# Side-chain changes in a minibinder against a Nocardioides methyltransferase domain

The starting design was a 65-residue, three-helix minibinder modelled against a methyltransferase type 12 domain-containing protein from Nocardioides. All structures and changes in binding were computed, and none was confirmed by measurement.

Target sequence: MSSSWARLFDALAPTYDETTGGAEWAANEHLAELLAPLGLEPSSVLDLGAGTGQTALVLHGLYPRAGLTLVDPSPGMVALAPDKVPGAAVVVADAATFVRGTDRSWDLVTAIGFLELAPDLFEVLRLASSRLRPGGHLAVSHEPLLPGSSVQALPVSVVSGTGEVRRHPSAEVERRAASYGLERVVSRQAVAFPRSGDDGDAVYEYVVWRRSPAQDSAGGE

Starting design: MTILEKYLLRSKQVQQGKSVEQMNKALDDFKEAASKLPDSQEKEDKLMAAGFRFNFLLDAFIKRQ

Structure prediction before any mutation:
């Protein structure tokens, strides 16, 4: 996430939850609907781009015994997350920097409403996949570049600079995920929130992948 | 009611009832920062946040019409 995005969200933090509700941001509902039927039982969850902890609250509701680690570069945003999930570990950091700085692995890694803000979505996706335990799951949202649109870097309004969301064709995201050893479990596209302009509403694609289980390379006895 | 069910219900209630009020508040905040703060990073941040909030909510308001 660029420094201008981190600064914007830091300034939005006091009103962010109210604002996403008023703007009909639907990603939390969509995530819950996607994950609940899968019957996952993670012991550990990493949430990248955790913001005020809206996703974390969904994850805590689904997986009340899981240990949650929440990572966001905005101190103002992530300071609000303990109110929702008081037992979660909270880290103020850029997602890629955090992942590069650890060799921990998690049963579930999530990135919701975040990847389209990253300068390099695929590097974040690769890093996130590298922190899954074998058989672990990656659940993300991204804004796909839909058929009929050519606008990969969509400007969104910021006063002090240009903020962008970056969009990629679904096939490209799936091809890159497969190259990281991820198998698709489920995906869904849905309007996440209304947006004006020629490209229409903000559509998110939600994808759950599973990292391939480890092969027994020790040879056994 | 589970924590998840409670969260989803609260999110829907907030979404349905508040967008015009929130737009008015964002506009007031924008006017306040523009007219009363000296040139500073604080002013820029407040203008940016209020403007973003207003536009984000406006898109939802337009679609409801």
């Amino acid at each position: 996430m660029s420094s201008s995005w981190a600064r914007l969200f830091d300034a939005l933090a006091p009103t962010y939850d109210e604002t996403t509700g008023g703007a009909e941001w639907a990603a939390n509902e969509h995530l819950a609907e996607l994950l609940a039927p899968l019957g996952l039982e993670p012991s550990s969850v990493l949430d990248l781009g955790a913001g005020t902890g809206q996703t974390a609250l969904v994850l805590h509701g689904l997986y009340p015994r899981a240990g949650l680690t929440l990572v966001d570069p905005s101190p103002g945003m992530v300071a609000l997350a303990p109110d929702k999930v008081p037992g979660a570990a909270v880290v103020v950091a850029d997602a890629a920097t955090f992942v590069r700085g650890t060799d921990r692995s998690w049963d579930l890694v999530t990135a919701i409403g975040f990847l389209e803000l990253a300068p390099d979505l695929f590097e974040v996706l690769r890093l996130a996949s590298s922190r899954l335990r074998p058989g672990g799951h990656l659940a993300v949202s991204h804004e796909p570049l839909l058929p009929g649109s050519s606008v990969q870097a969509l400007p969104v309004s910021v006063v002090s600079g240009t903020g962008e969301v970056r969009r990629h064709p679904s096939a490209e995201v799936e091809r890159r995920a497969a190259s990281y050893g991820l198998e698709r479990v489920v995906s869904r596209q849905a309007v996440a929130f209304p947006r004006s302009g020629d490209d229409g509403d903000a559509v998110y694609e939600y994808v759950v992948w599973r990292r391939s289980p480890a092969q027994d390379s020790a040879g056994g006895e | 009611m589970t924590i998840l069910e409670k969260y989803l219900l609260r999110s829907k209630q907030v979404q349905q009832g508040k967008s015009v009020e929130q737009m008015n508040k964002a506009l007031d905040d924008f006017k306040e920062a523009a007219s009363k703060l000296p040139d500073s990073q604080e002013k820029e941040d407040k203008l940016m946040a209020a403007g973003f909030r207003f536009n984000f909510l406006l898109d939802a308001f337009i679609k409801r019409q």

Helix 3 formed most of the interface. Its M48, A49 and F52 lay against target V159, A11, L12 and L8, while its F56, L57 and A60 covered parts of the target's T19–A23 stretch and F193. Binder D59 hydrogen-bonded to target S196, and binder D45, R53, K63 and R64 formed salt bridges with target R7, E18, D201 and E24, respectively. Each variant was compared with the parent sequence, meaning the best design up to that point.

(1) I3A+E44F decreased predicted affinity. Neither I3 in helix 1 nor E44 in helix 3 had touched the target steadily, and the variant could not be placed reliably. The contacts did not explain the loss, and both changes were discarded.

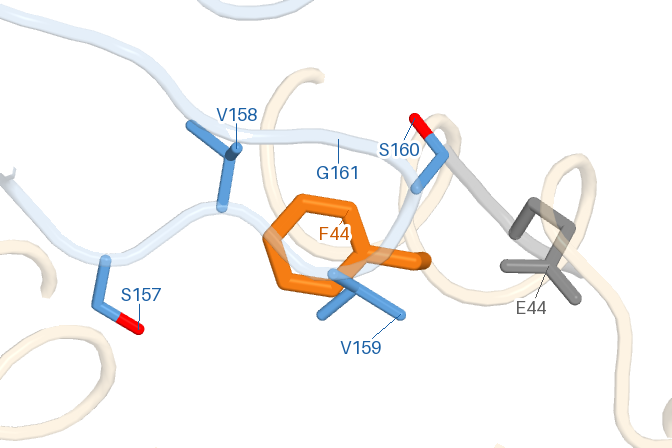
E44F near target S157–G161, with the old side chain in gray, the new one in orange and target residues in blue. Each close-up shows one of several predicted models, with close polar atoms joined by dashes; the text goes by what most predictions agree on, which may be fewer bonds.

(2) The model suggested that Q15H+I62N left affinity lower than before. Binder Q15 in helix 1 had rested against target G21, whereas I62 in helix 3 had no lasting contact. The new arrangement was uncertain, neither change could be singled out, and the parent sequence was kept.

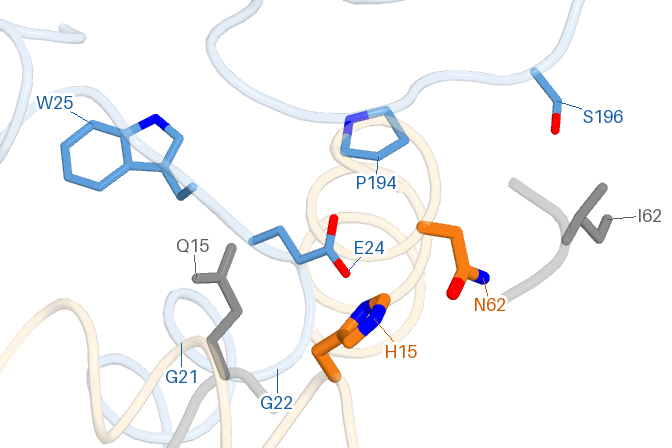
Q15H+I62N with target G21, G22, E24, W25, P194 and S196.

(3) Q15K brought no appreciable change in predicted binding. Lysine lay against target G21 as glutamine had, suggesting that either long, polar side chain could supply this contact and that a positive charge added little. The change was not carried forward.

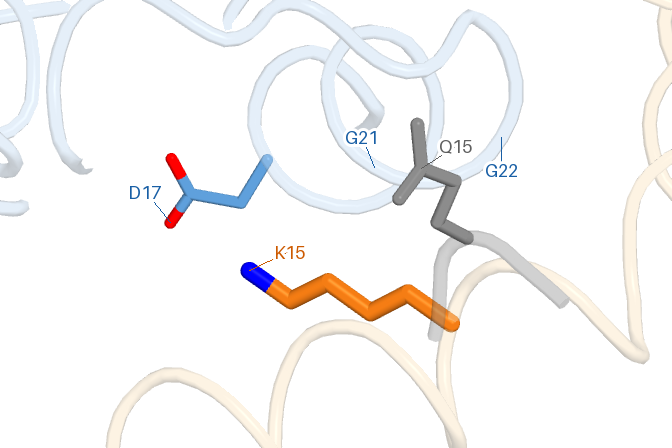
Q15K with target D17, G21 and G22.

(4) A49I+L57Q was predicted to hinder recognition of the target. In helix 3, A49 had fitted against target A11 and L12, and L57 against target G22 and A23. The variant had no dependable placement and was dropped. Branched isoleucine may have crowded the first site, or polar glutamine may have covered the second poorly.

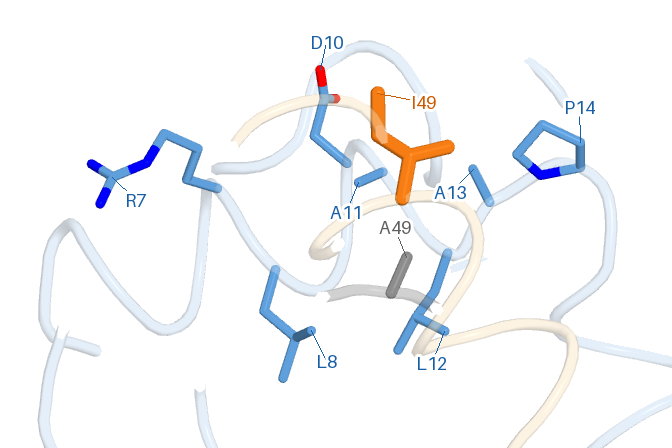
A49I with target residues including L8, A11 and L12.

(5) Modelled with the target, E44T appeared to be a weaker binder and was set aside. Binder E44 had no steady partner, and the new complex was poorly defined, so contacts offered no explanation. Threonine favors helices less than glutamate does and might have unsettled helix 3.

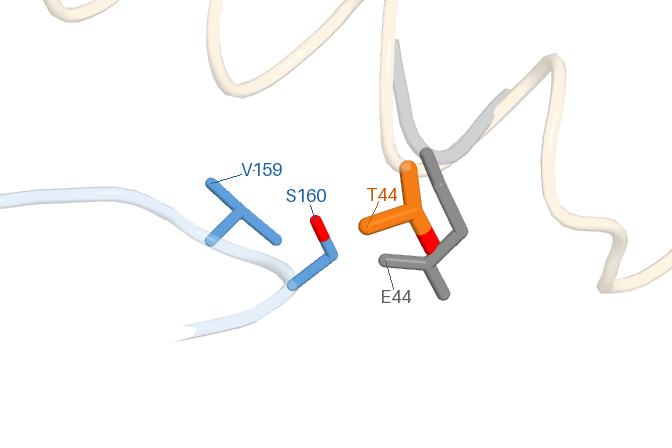
E44T near target V159 and S160.

(6) After M48G+F56D, the binder was expected to hold the target more loosely. Binder M48 had touched target V159, and F56 had spanned target T19, T20, A23 and F193. No reliable complex emerged, and the parent sequence stood. Glycine removed a nonpolar side chain and aspartate put charge at a largely nonpolar site, either of which could account for the loss.

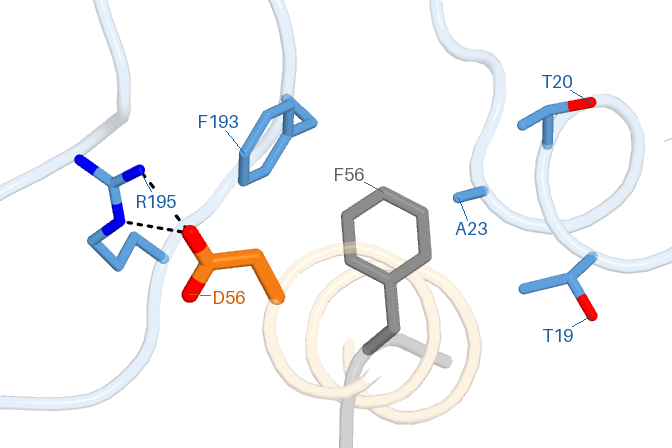
F56D with target T19, T20, A23, F193 and R195.

(7) A49E decreased computed affinity and was rejected. The binder's alanine had sat against target A11 and L12, but the glutamate variant could not be positioned with confidence. Together with variant 4, this suggested a snug, nonpolar site with little room for a larger side chain.

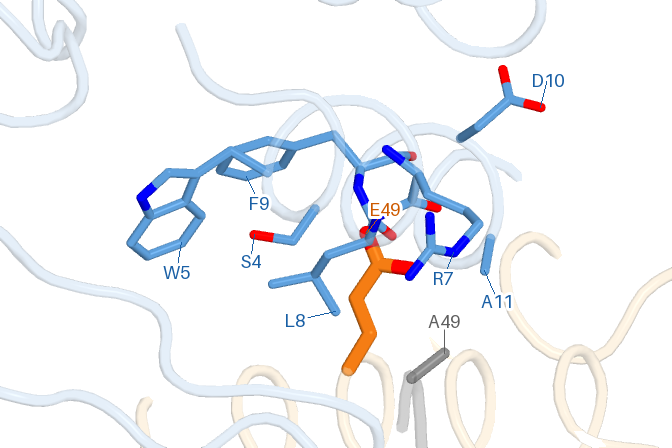
A49E with target residues including R7, L8, D10 and A11.

(8) According to the model, D59E left affinity lower than before. Binder D59 had nestled against the target's P194–S196 loop, with hydrogen bonds to the backbone and side chain of S196. The glutamate's contacts were uncertain. Because the charge was preserved, the extra methylene probably spoiled the hydrogen-bond geometry. Aspartate was retained.

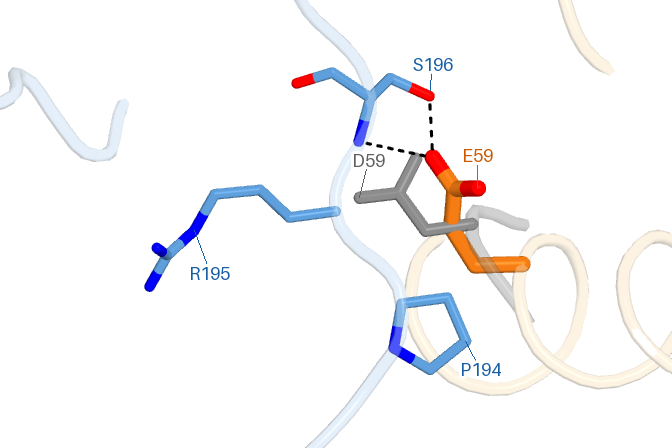
D59E with target P194, R195 and S196.

(9) G51E+F56M was a predicted improvement on the parent sequence. Binder G51 had made no steady contact, whereas E51 lay along target S157–V159 and hydrogen-bonded to S157 and the V158 backbone. M56 kept the phenylalanine's contacts with target T19, A23 and F193, but not T20. Elsewhere, binder F30 met target V159, and binder Q22 stopped resting against target E18.

Reaching this loop, stiffening helix 3 by replacing glycine, or fitting a more flexible side chain at position 56 could each have helped. The two changes were not tested separately, and both entered the parent sequence.

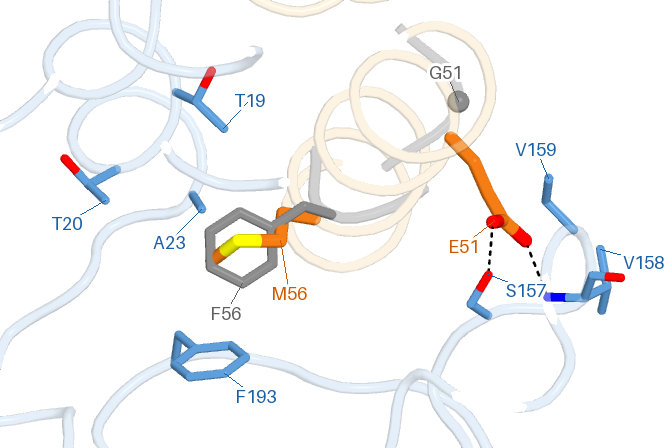
G51E+F56M with target T19, T20, A23, S157–V159 and F193.

(10) The model suggested that F30M+M56Y severely hindered recognition. F30 in helix 2 had touched target V159, and binder M56 had met target T19, A23 and F193. The variant had no trustworthy placement and was discarded. Since phenylalanine had been accommodated at position 56, tyrosine's hydroxyl may have fitted poorly, although F30M could also have been responsible.

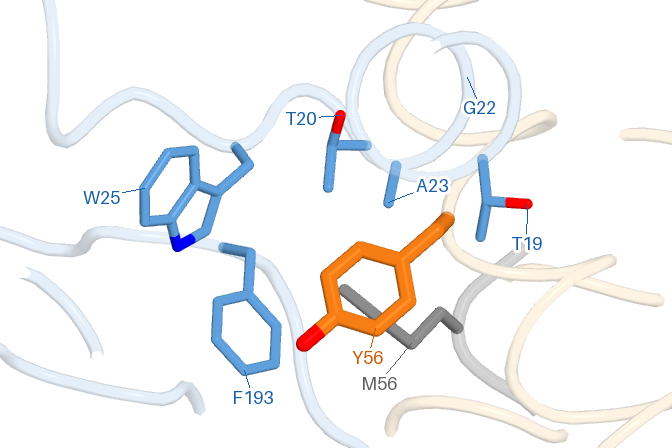
M56Y with target residues including T19, A23, W25 and F193.

(11) In the modelled complex, Q15R seemed no different as a binder. Binder Q15 had no persistent target contact in this parent sequence, and arginine gained none, consistent with a peripheral position. Glutamine stayed.

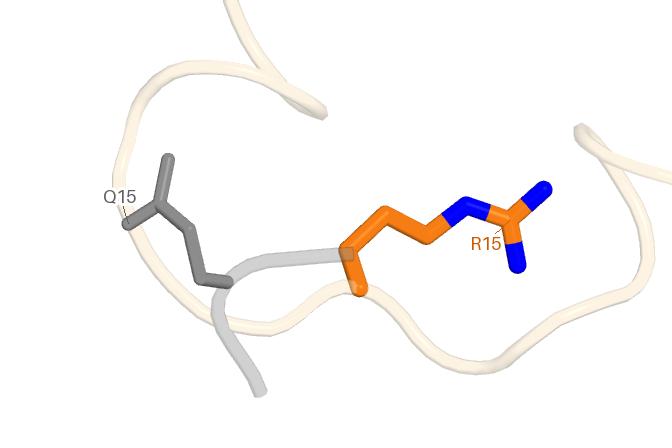
Q15R, with no target residue close enough to be drawn.

(12) After F52W+L57P, the binder was predicted to hold on far more loosely. Binder F52 had leaned on target L12, and L57 on target G22, but the variant's contacts could not be established. Proline lacks a backbone amide hydrogen and may have distorted helix 3, while tryptophan may have been too bulky. Neither change was kept.

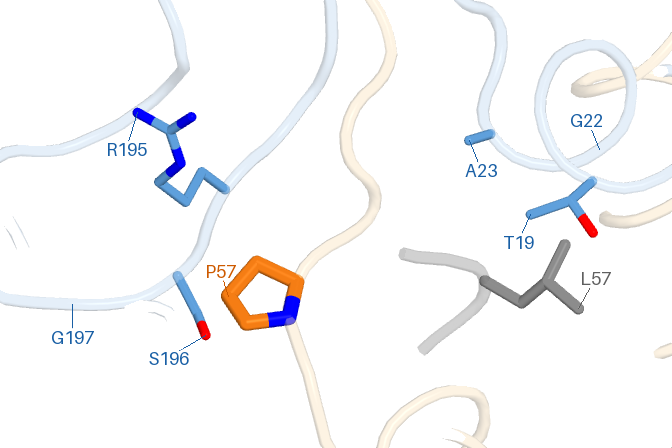
L57P with target residues including T19, G22 and A23.

(13) L57D+D59K sharply decreased predicted affinity and was dropped. Binder L57 had covered target G22, and D59 had hydrogen-bonded to target S196. The new complex was unresolved. Lysine cannot accept hydrogen bonds as aspartate does, and a charge at position 57 probably suited the exposed glycine surface less than leucine did. Their separate effects were unknown.

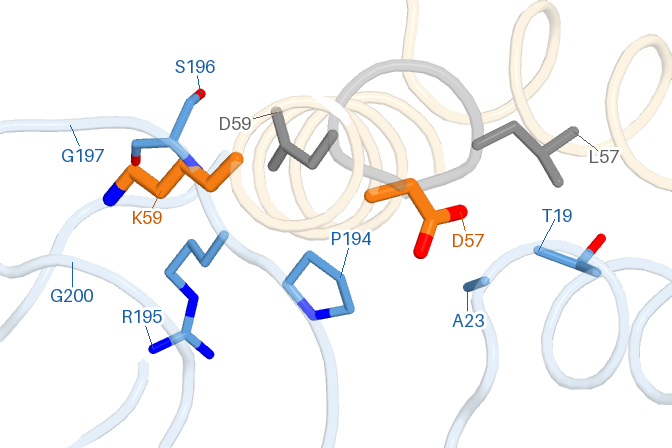
L57D+D59K with target residues including T19, A23 and P194–G197.

(14) The model indicated that K63Y left affinity far lower than before. Near the end of helix 3, K63 had lain against target P194 and paired with target D201. The tyrosine variant could not be placed reliably and was rejected. This single change pointed to the importance of lysine, which offers both a flexible aliphatic stem and a positive tip.

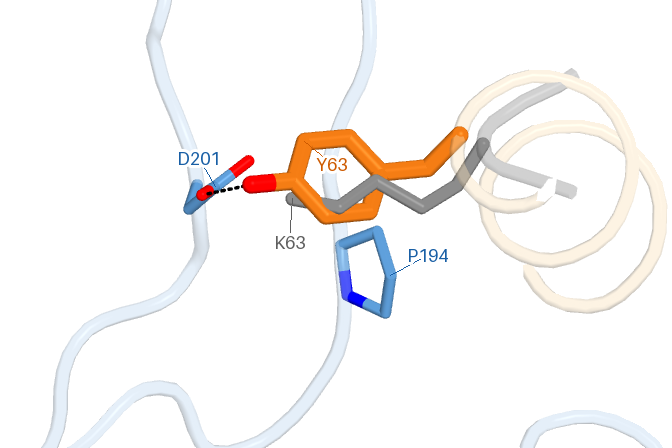
K63Y with target P194 and D201.

(15) R10F was a large predicted improvement and joined the parent sequence. Neither arginine nor phenylalanine at this helix 1 position touched the target steadily. However, binder Y7 now met and hydrogen-bonded to target T15, and binder F52 reached target V156. Binder F30 and L47 lost contact with target V159, and binder D45 lost its packing against target R7 but retained the salt bridge.

The benefit therefore appeared indirect. Phenylalanine may have altered how the binder's helices settled together, although the contacts did not establish a cause.

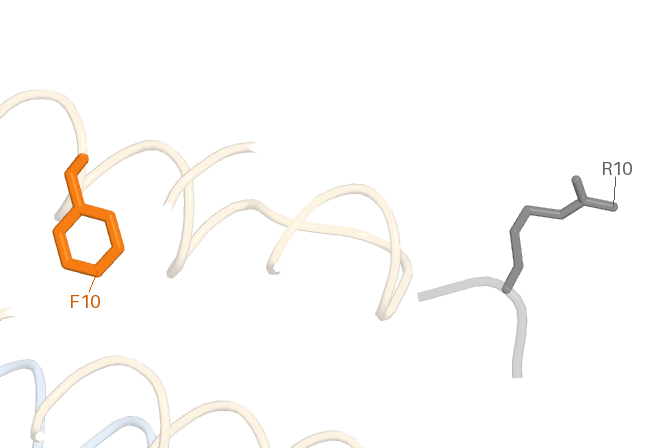
R10F, with no target residue near enough to be shown.

(16) R53Q was predicted to leave recognition essentially unaffected and was not adopted. Binder R53 had lain against target T15 and T19, hydrogen-bonding to the latter. Q53 hydrogen-bonded to both and still rested on T19, while binder S11, Q15 and L57 gained contacts with target T15, E18 and T19, respectively. A positive charge thus seemed dispensable here, and added contacts did not guarantee a gain.

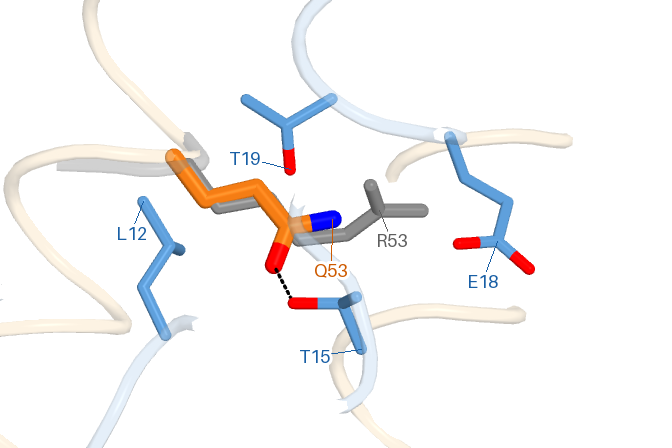
R53Q with target L12, T15, E18 and T19.

(17) As modelled, M48Q+M56Y appeared to be a much weaker binder and was discarded. Binder M48 had touched target L8 and S160, and M56 target T19, A23 and F193. The variant's placement was doubtful. Both changes added polar groups where methionine had packed, which may have been unfavorable. M56Y had again accompanied a large loss, but was never tested alone.

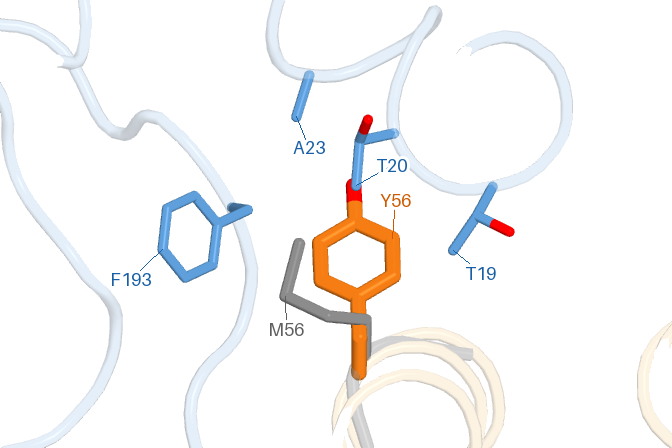
M56Y with target T19, T20, A23 and F193.

(18) After S11G+R64M, the binder's predicted hold was far looser, and the parent sequence stood. S11 in helix 1 had only grazed target T15 and E18, whereas R64 in helix 3 had paired with target E24 and hydrogen-bonded to the target's G22 backbone. No dependable complex was obtained. Methionine could not replace those polar interactions, a plausible cause, though glycine may also have weakened helix 1.

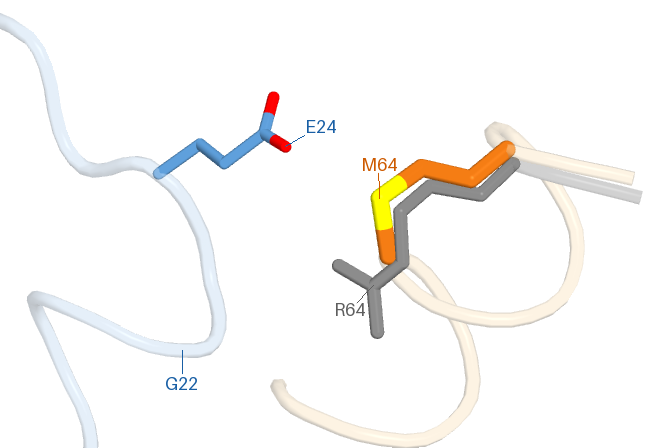
R64M with target G22 and E24.

The best design overall was variant 15, carrying R10F+G51E+F56M. It was predicted to bind far better than the starting design, and its interface was modelled with confidence.

Final design: MTILEKYLLFSKQVQQGKSVEQMNKALDDFKEAASKLPDSQEKEDKLMAAEFRFNMLLDAFIKRQ

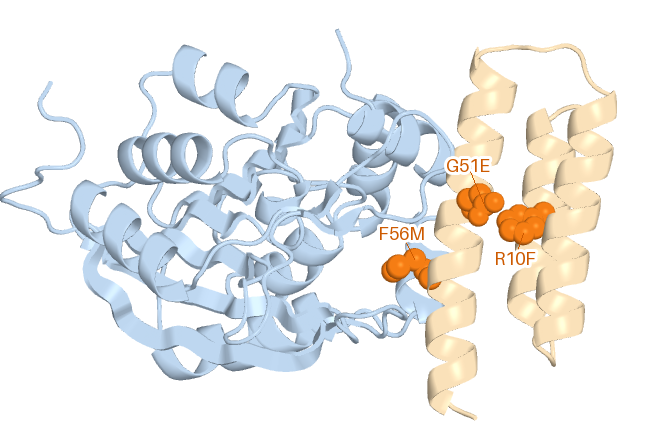
The final complex, with the target in pale blue, the binder in pale orange and the side chains changed by R10F+G51E+F56M as orange spheres.

The predictions favored an intact helix 3 with a nonpolar center: small A49 against target A11 and L12, aromatic F52 against target L8, L12 and V156, and hydrophobic M48, M56, L57 and A60 alongside. Around it, they favored short, acidic D59 at target S196 and basic K63 at target D201, with binder R64 and D45 pairing with target E24 and R7. Binder position 53 accepted either arginine or glutamine as a hydrogen-bonding partner. Gains came from G51E+F56M together and from R10F, away from the direct interface. In the final complex, binder E51 and N55 engaged the target's S157–V159 loop, and binder Y7 engaged target T15.

The predictions disfavored glutamate at binder positions 49 and 59, tyrosine at 63 and, despite the lack of contact there, threonine at 44. On the weaker evidence of paired changes, they also argued against polar groups in the nonpolar center, helix-breaking proline or glycine, and removal of the charge at position 64.